# Designing a minibinder against NodS

The target is nodulation protein S (NodS) from Burkholderiales.

Target sequence: MMASLAAAPSPDREGGGERYFDGIYAQDDDPYGLRTRWYERRKRDVLLAALPRPRFRRAFEPGCGAAELSDALAARCDMLMCSDFHPRAVETARARLAHHDHVQVAQRVIPQEWPQAERFDLIVLSEVGYFLSRIDVARVAHCCAATLAADGVLVACDWRPDFEGRCTSTAEVHRVLEGLGLYQVVRHEEDDFLLHVWQRDHRSVAQQEGVR

Starting binder sequence: SERRRRLRAARRAYRRGVRAARRAYRRRLRRARRRARRTGDDEAVERARAANSEAAYSLQWDYRQERRYILSQ

A model of the two together, with the target as the first chain:
Amino acid sequence: MMASLAAAPSPDREGGGERYFDGIYAQDDDPYGLRTRWYERRKRDVLLAALPRPRFRRAFEPGCGAAELSDALAARCDMLMCSDFHPRAVETARARLAHHDHVQVAQRVIPQEWPQAERFDLIVLSEVGYFLSRIDVARVAHCCAATLAADGVLVACDWRPDFEGRCTSTAEVHRVLEGLGLYQVVRHEEDDFLLHVWQRDHRSVAQQEGVR
Amino acid sequence: SERRRRLRAARRAYRRGVRAARRAYRRRLRRARRRARRTGDDEAVERARAANSEAAYSLQWDYRQERRYILSQ
Repeated sequence: MMASLAAAPSPDREGGGERYFDGIYAQDDDPYGLRTRWYERRKRDVLLAALPRPRFRRAFEPGCGAAELSDALAARCDMLMCSDFHPRAVETARARLAHHDHVQVAQRVIPQEWPQAERFDLIVLSEVGYFLSRIDVARVAHCCAATLAADGVLVACDWRPDFEGRCTSTAEVHRVLEGLGLYQVVRHEEDDFLLHVWQRDHRSVAQQEGVR
Repeated sequence: SERRRRLRAARRAYRRGVRAARRAYRRRLRRARRRARRTGDDEAVERARAANSEAAYSLQWDYRQERRYILSQ
């Protein structure tokens, strides 16, 4: 359920400009979208670098949107399941991901159609939670906990400024996920987005890799 | 410039859509709450919330695609 993959979020607050992806960058001082594309690419690179393992067995990204992040994640996964509720987003994602034999794209409304029978060692909630009601964010958090493998990793990455049409604040989305009691590996906070990485394993990345 | 004008028009259309969706959601939620009280159908409220989330996402998706199109020309 991610609508933002095609354009960069605004860096300004709502009172000081556009808050979500319809922001000041795109309208007055970025006529070719060059800074928008860099912003989105940088954010993807930060997320990918924050992952605590080089490779995952089975990953899930609901709200994949146009699948630019999914495309990058595919190199890090033996199997990747992507979904979006929007049929045009699913169509776009299928086209982008068609060259990956190990990637599945399906239309799903979350939390209602969460793949409850699956187990994932990576779940990525990128730019999706703030479109959900508070109650549905809690239900998604429960679904994550129920389907996260024993060595599983949960990632959330979300635009922070407010915008018209937002249903739940990024702070609230991340607070709900923090309440799952998983071990926090990464907290990366910028003015424009918040990234958290949690895992079930209580050991640090260095401990897991035998560096200490 | 013409590109800037088209981008501003797309943004205004998005904002109108959001306001209309918000009004529709308030109405749908009121009806759902009355139905839940009358019949015990708590799912009516959940359906109203899900519809609002879907509308918000769809409006953003459509706006982003329009912007992408305008910027590609």

Nothing here has been assayed: the structures and all effects on binding are a model's predictions.

Round 1. What happens to binding if we mutate the binder's serine 53 to arginine and leucine 71 to arginine? Prediction: it gets much weaker. In the starting design, Ser53 hydrogen-bonds to the backbone of target Phe131, and Leu71 rests against target Tyr32. The variant cannot be placed reliably. Long, charged side chains may suit neither the close backbone contact nor the aromatic surface, though either mutation could be responsible.

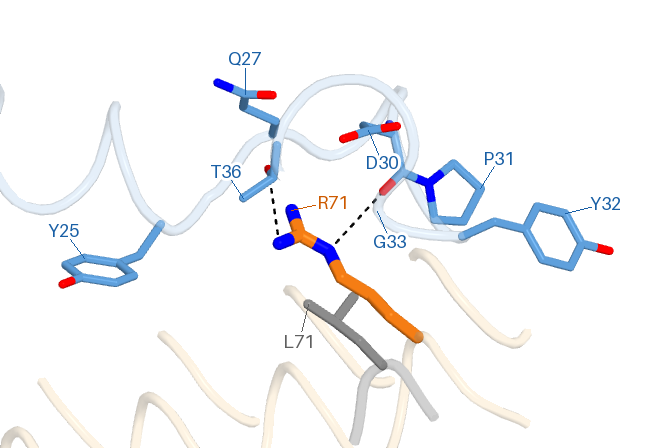
Leucine 71 to arginine, with the old side chain gray, the new one orange, and target residues including Pro31, Tyr32 and Gly33 blue. Only one of the repeated predictions is pictured each time, with dashes for its possible hydrogen bonds; the discussion ignores those that don't recur across predictions.

Round 2. Verdict on arginine 64 to valine? Prediction: detrimental. Binder Arg64 only grazes target Ser4, Ala7 and Ala8, yet with valine the binding arrangement becomes uncertain. Such faint contacts explain little, although valine's poor fit to helices may contribute.

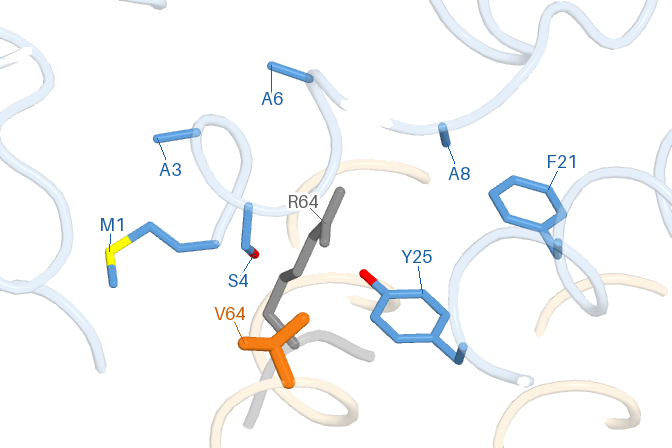
Arginine 64 to valine, shown with target Ser4, Ala8 and Tyr25.

Round 3. Does tyrosine 63 to arginine improve, impair or maintain binding? Prediction: it likely impairs it. Binder Tyr63 has no consistent partner on the target, and the variant has no dependable placement, so the contacts leave this result unexplained. The starting sequence remains the working design.

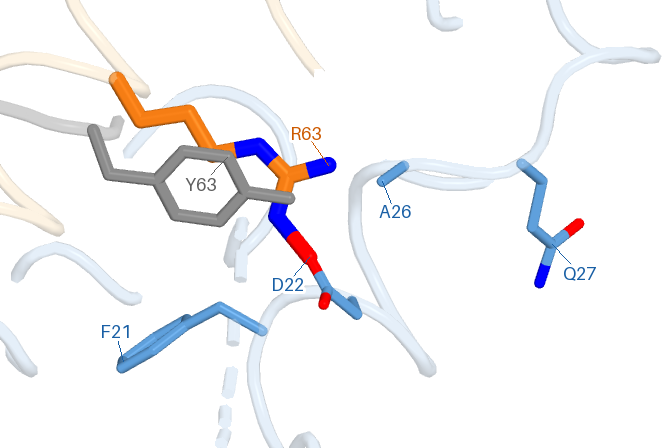
Tyrosine 63 to arginine, shown with target Phe21, Asp22, Ala26 and Gln27.

Round 4. Is the arginine 22 to lysine variant the better binder? Prediction: yes, and it becomes the working design. Arg22, in the binder's first helix, only brushes target Glu164, whereas Lys22 hydrogen-bonds to that residue's backbone. Both are positive, so the gain probably comes from geometry, with the shorter lysine placing its amino group where the backbone can accept a bond.

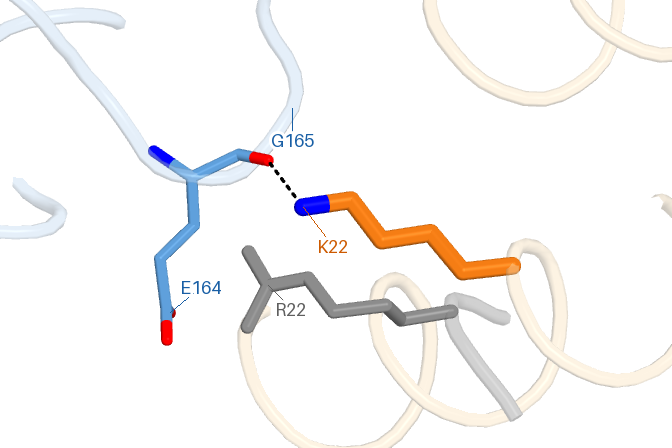
Arginine 22 to lysine, shown with target Glu164 and Gly165.

Round 5. Is the leucine 7 to histidine variant worse at binding than the working design? Prediction: yes, far worse. Binder Leu7 lies against target Ile24, a pairing of two greasy side chains. With histidine, no convincing complex emerges, which suggests that a polar ring is a poor substitute in this hydrophobic contact.

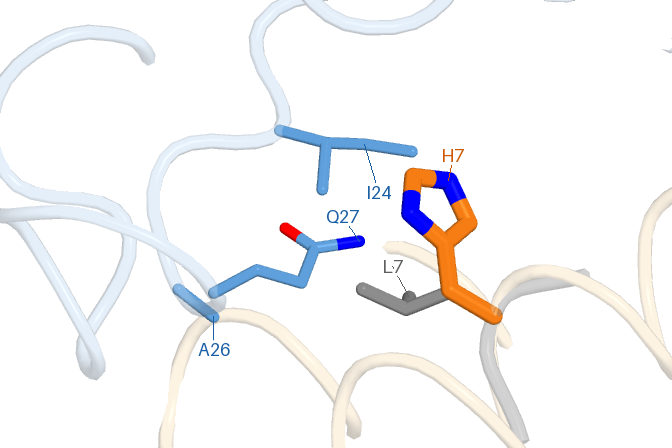
Leucine 7 to histidine, overlaid on the earlier design's pose, with target Ile24, Ala26 and Gln27.

Round 6. What happens if we go with alanine 50 to phenylalanine and arginine 64 to lysine? Prediction: binding weakens. Binder Ala50 hardly reaches target Gln112, while Phe50 settles against target Val109. Arg64, which in the current working design forms a salt bridge with target Glu40, gives way to a lysine lying against target Met2 and Leu5. Binder Leu71 gains target Gly33, but Ser53 loses target Leu132. The missing salt bridge may outweigh the new packing, though the mutations are not tested separately.

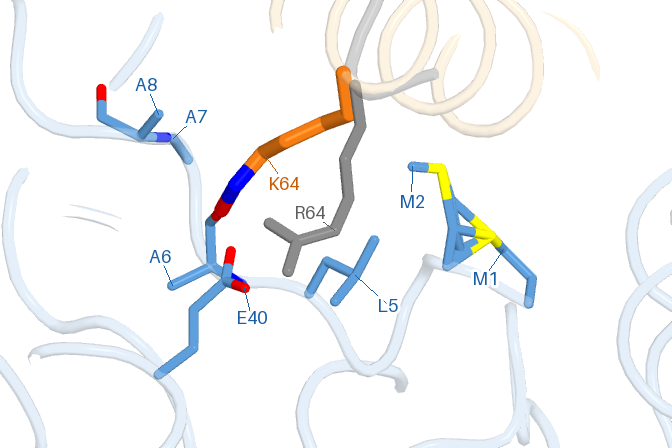
Arginine 64 to lysine, shown with target Met2, Leu5 and Glu40.

Round 7. Verdict on arginine 19 to proline with glutamate 46 to arginine? Prediction: strongly detrimental. Both original residues make salt bridges, Arg19 with target Glu164 and Glu46 with target Arg139, and the variant finds no clear position on the target. Proline tends to break helices, and Arg46 would face another positive charge, so either mutation could account for the drop.

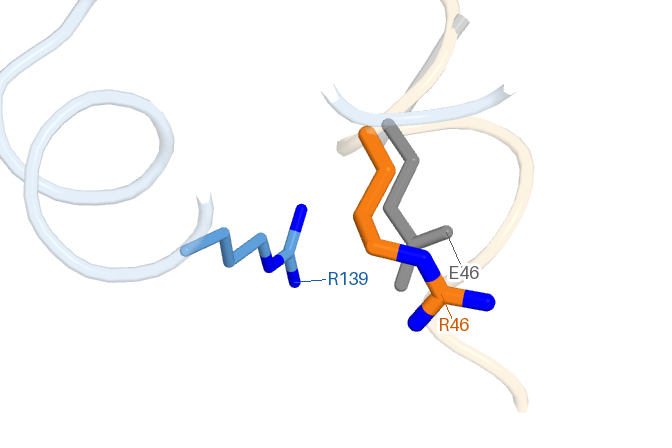
Glutamate 46 to arginine, overlaid on the earlier design's pose, with target Arg139.

Round 8. Do glutamine 65 to phenylalanine, arginine 68 to tyrosine and serine 72 to isoleucine together improve, impair or maintain binding? Prediction: they likely impair it severely. Binder Gln65 and Ser72 have no lasting target contacts, and Arg68 just skims target Ala66. The variant's placement is too uncertain to reveal a cause, but this polar end of the helix may tolerate added hydrophobic bulk poorly.

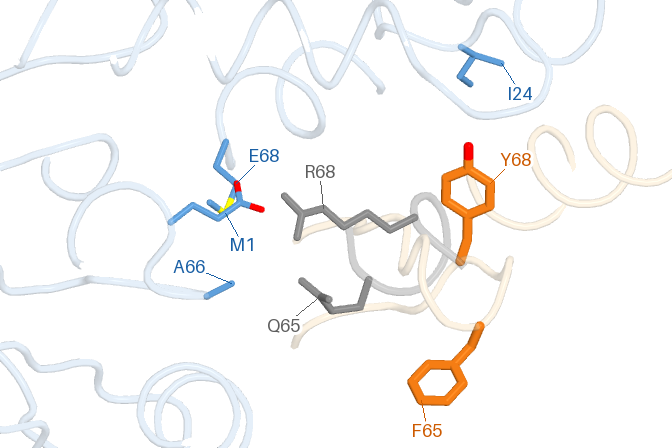
Arginine 68 to tyrosine and glutamine 65 to phenylalanine, overlaid on the earlier design's pose, with target Ile24, Ala66 and Glu68.

Round 9. Is the variant with alanine 50 to histidine and arginine 68 to lysine the better binder? Prediction: yes, and both mutations are kept. Where Ala50 scarcely meets target Gln112, His50 presses against it and hydrogen-bonds to both it and target Asp136. Lys68 stays peripheral, skimming target Ala66 and now Glu68. The binder shifts, costing Ser53 its contact with target Leu132 and bringing Glu46 near the like-charged target Asp136. Histidine's match to its polar neighbours is a plausible benefit, but its share is not isolated.

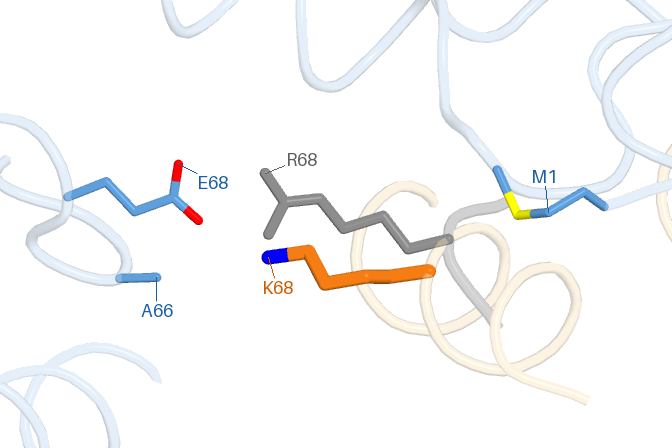
Arginine 68 to lysine, shown with target Met1, Ala66 and Glu68.

Round 10. Is the glutamine 60 to phenylalanine variant worse than the working design? Prediction: no, it binds better, and it is carried forward. Binder Gln60 leans only on target Phe131. Phe60 keeps that contact and adds target Ile24 and Tyr25, while binder Arg64 regains its salt bridge with target Glu40. An aromatic ring appears to span this hydrophobic patch better than a polar amide can.

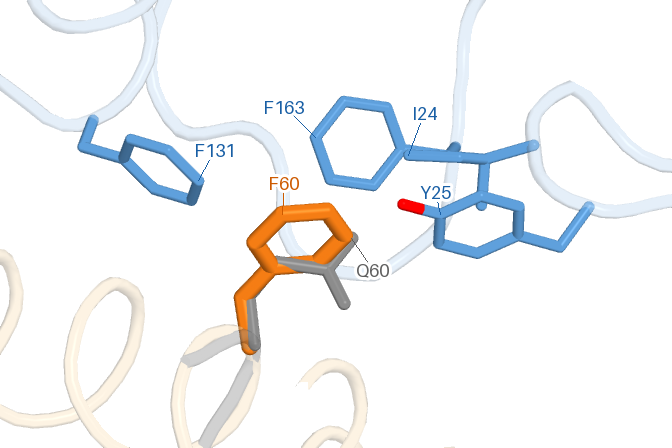
Glutamine 60 to phenylalanine, shown with target Ile24, Tyr25, Phe131 and Phe163.

Round 11. What happens with arginine 3 to threonine, arginine 15 to asparagine and phenylalanine 60 to valine? Prediction: binding gets much weaker. Position 3 merely trades faint contacts, but Asn15 loses Arg15's salt bridges to target Asp22 and Glu164, and Val60 retains only target Phe131. The binder also moves, and its Lys22 exchanges the backbone bond to target Glu164 for a salt bridge. Lost charge pairing and thinner hydrophobic packing are both likely causes.

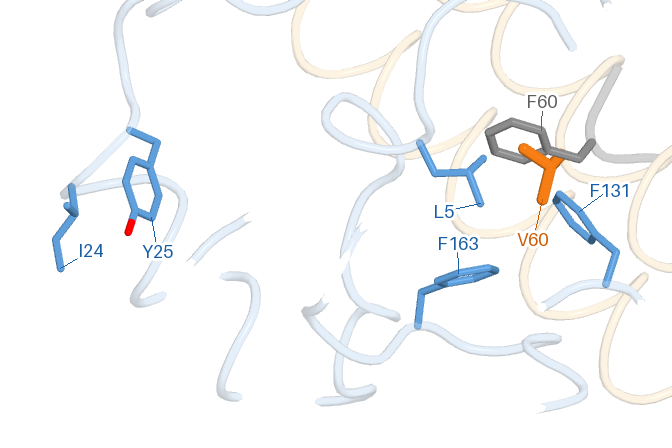
Phenylalanine 60 to valine, shown with target Ile24, Tyr25 and Phe131.

Round 12. Verdict on arginine 3 to lysine, arginine 15 to lysine and tyrosine 63 to glutamate? Prediction: highly detrimental. Lys3 gives up light contacts around target Pro31. Lys15 still touches target Glu164 but makes neither of arginine's salt bridges. Tyr63 by now rests on target Tyr25, a contact that glutamate loses. The binder shifts, bringing Phe60 and Arg64 against target Leu5. The effects cannot be separated, but positive charge alone may be insufficient at position 15.

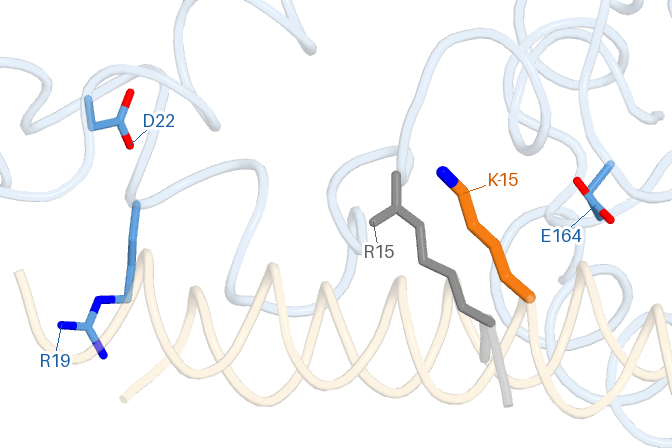
Arginine 15 to lysine, shown with target Arg19, Asp22 and Glu164.

Round 13. Do alanine 56 to methionine and arginine 67 to valine improve, impair or maintain binding? Prediction: they likely maintain it, and the working design stays as it is. Met56 fits against target Gly165 and Cys167, which alanine hardly reaches. Val67 meets target Leu5 but forfeits Arg67's packing against target Tyr25, salt bridge with Asp30 and hydrogen bond to Thr36. As the binder shifts, its Asp62 also loses a salt bridge with target Arg88. Gains and losses may simply cancel.

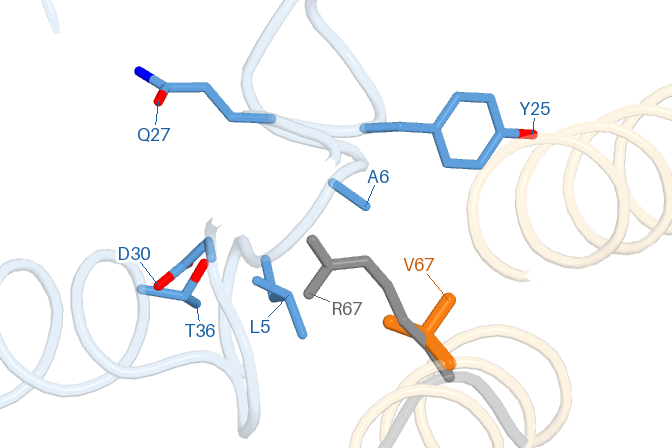
Arginine 67 to valine, shown with target Leu5, Tyr25, Asp30 and Thr36.

Round 14. Is the variant with glutamate 46 to aspartate and lysine 68 to tryptophan the better binder? Prediction: no, it is far worse. Binder Glu46 pairs with target Arg139, and Lys68 lightly touches target Ala66 and Glu68. With no trustworthy structure for the variant, the reasons are tentative: aspartate may be too short for the salt bridge, and tryptophan too bulky for its site.

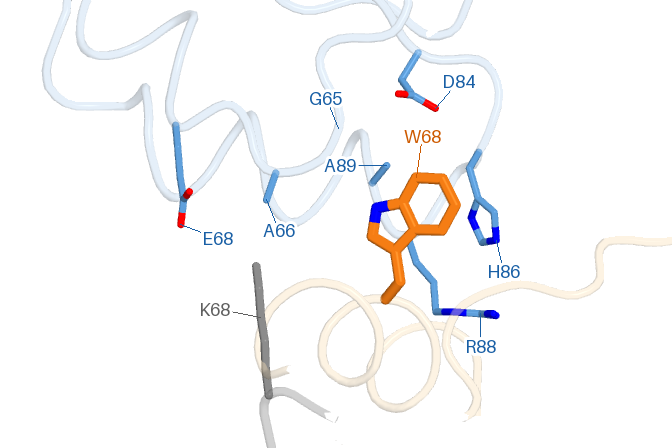
Lysine 68 to tryptophan, overlaid on the earlier design's pose, with target Gly65, Ala66 and Glu68.

Round 15. Is the variant with glutamate 54 to leucine, alanine 56 to methionine and tryptophan 61 to phenylalanine worse than the working design? Prediction: no, it binds better, and all three are kept. Leu54 contacts target Phe85 as glutamate does, but offers the ring a nonpolar partner. Met56 turns glancing contacts with target Phe131, Gly165 and Cys167 into close packing. Phe61 keeps tryptophan's target neighbours Gly65, Ala66, His86, Arg88 and Ala89, losing only Thr92. Binder Glu43 takes over the salt bridge to target Arg139 from Glu46, which now hydrogen-bonds to target Ser133. Together, the mutations seem to improve the hydrophobic fit.

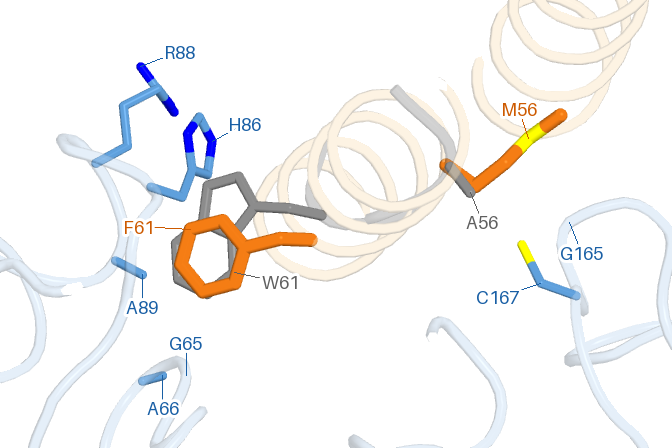
Tryptophan 61 to phenylalanine and alanine 56 to methionine, shown with target His86, Arg88, Gly165 and Cys167.

Round 16. What happens if we mutate only phenylalanine 61 to tryptophan? Prediction: binding gets weaker, so Phe61 stays. Tryptophan touches the same target residues plus Met2, and some packing appears elsewhere. However, binder Glu46 loses its bond to target Ser133, and binder Arg64 loses a salt bridge with target Glu68. This single change favors phenylalanine in this setting, perhaps because the smaller ring lets the rest of the helix sit better.

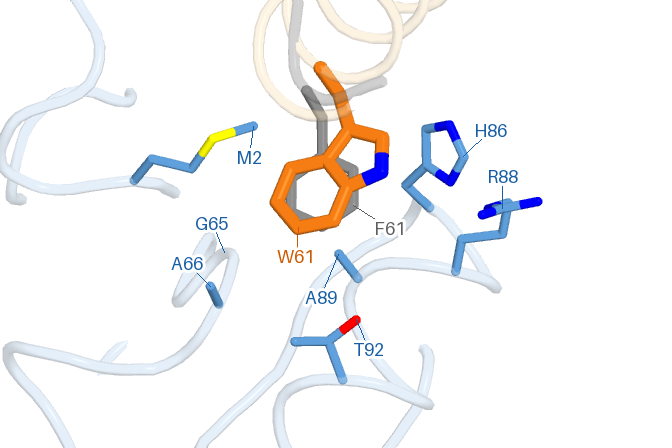
Phenylalanine 61 to tryptophan, shown with target Met2, Gly65, His86 and Arg88.

The best design overall comes from round 15 and is predicted to bind far better than the start, with a confidently modelled interface. It carries Lys22, His50, Leu54, Met56, Phe60, Phe61 and Lys68.

Final binder sequence: SERRRRLRAARRAYRRGVRAAKRAYRRRLRRARRRARRTGDDEAVERARHANSLAMYSLFFDYRQERKYILSQ

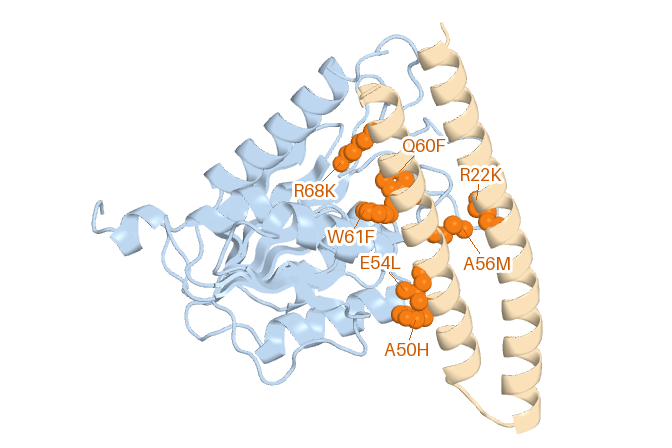
The whole final complex, with the target pale blue, the binder pale orange, and side chains that differ from the start as orange spheres.

What does NodS want from a binder? The predictions favor a hydrophobic face along the second helix. Binder Phe60 spans target Ile24, Tyr25 and Phe131, and Phe61 lies against target His86, Arg88 and Ala89; both choices have support from single mutations. Binder Tyr57 contacts target Phe85 and Phe131 while hydrogen-bonding to Asp84. Leu54 and Met56 extend this face, though their support comes only in combination, and Leu71 covers target Tyr32.

Around that core, the predictions favor polar side chains of suitable reach. Binder Lys22 and Ser53 bond to the target's backbone, and His50 links target Gln112 and Asp136. Binder Arg15 and Arg64 meet target glutamates, while binder Glu43 and Asp62 meet target arginines.

The models argue against histidine at binder position 7, arginine at 63, valine at 64 and tryptophan in place of Phe61. More tentatively, because these come with other mutations, they disfavor proline in the first helix, shorter side chains at 15, 46 or 60, arginine at 46, 53 or 71, and large aromatic rings at 68.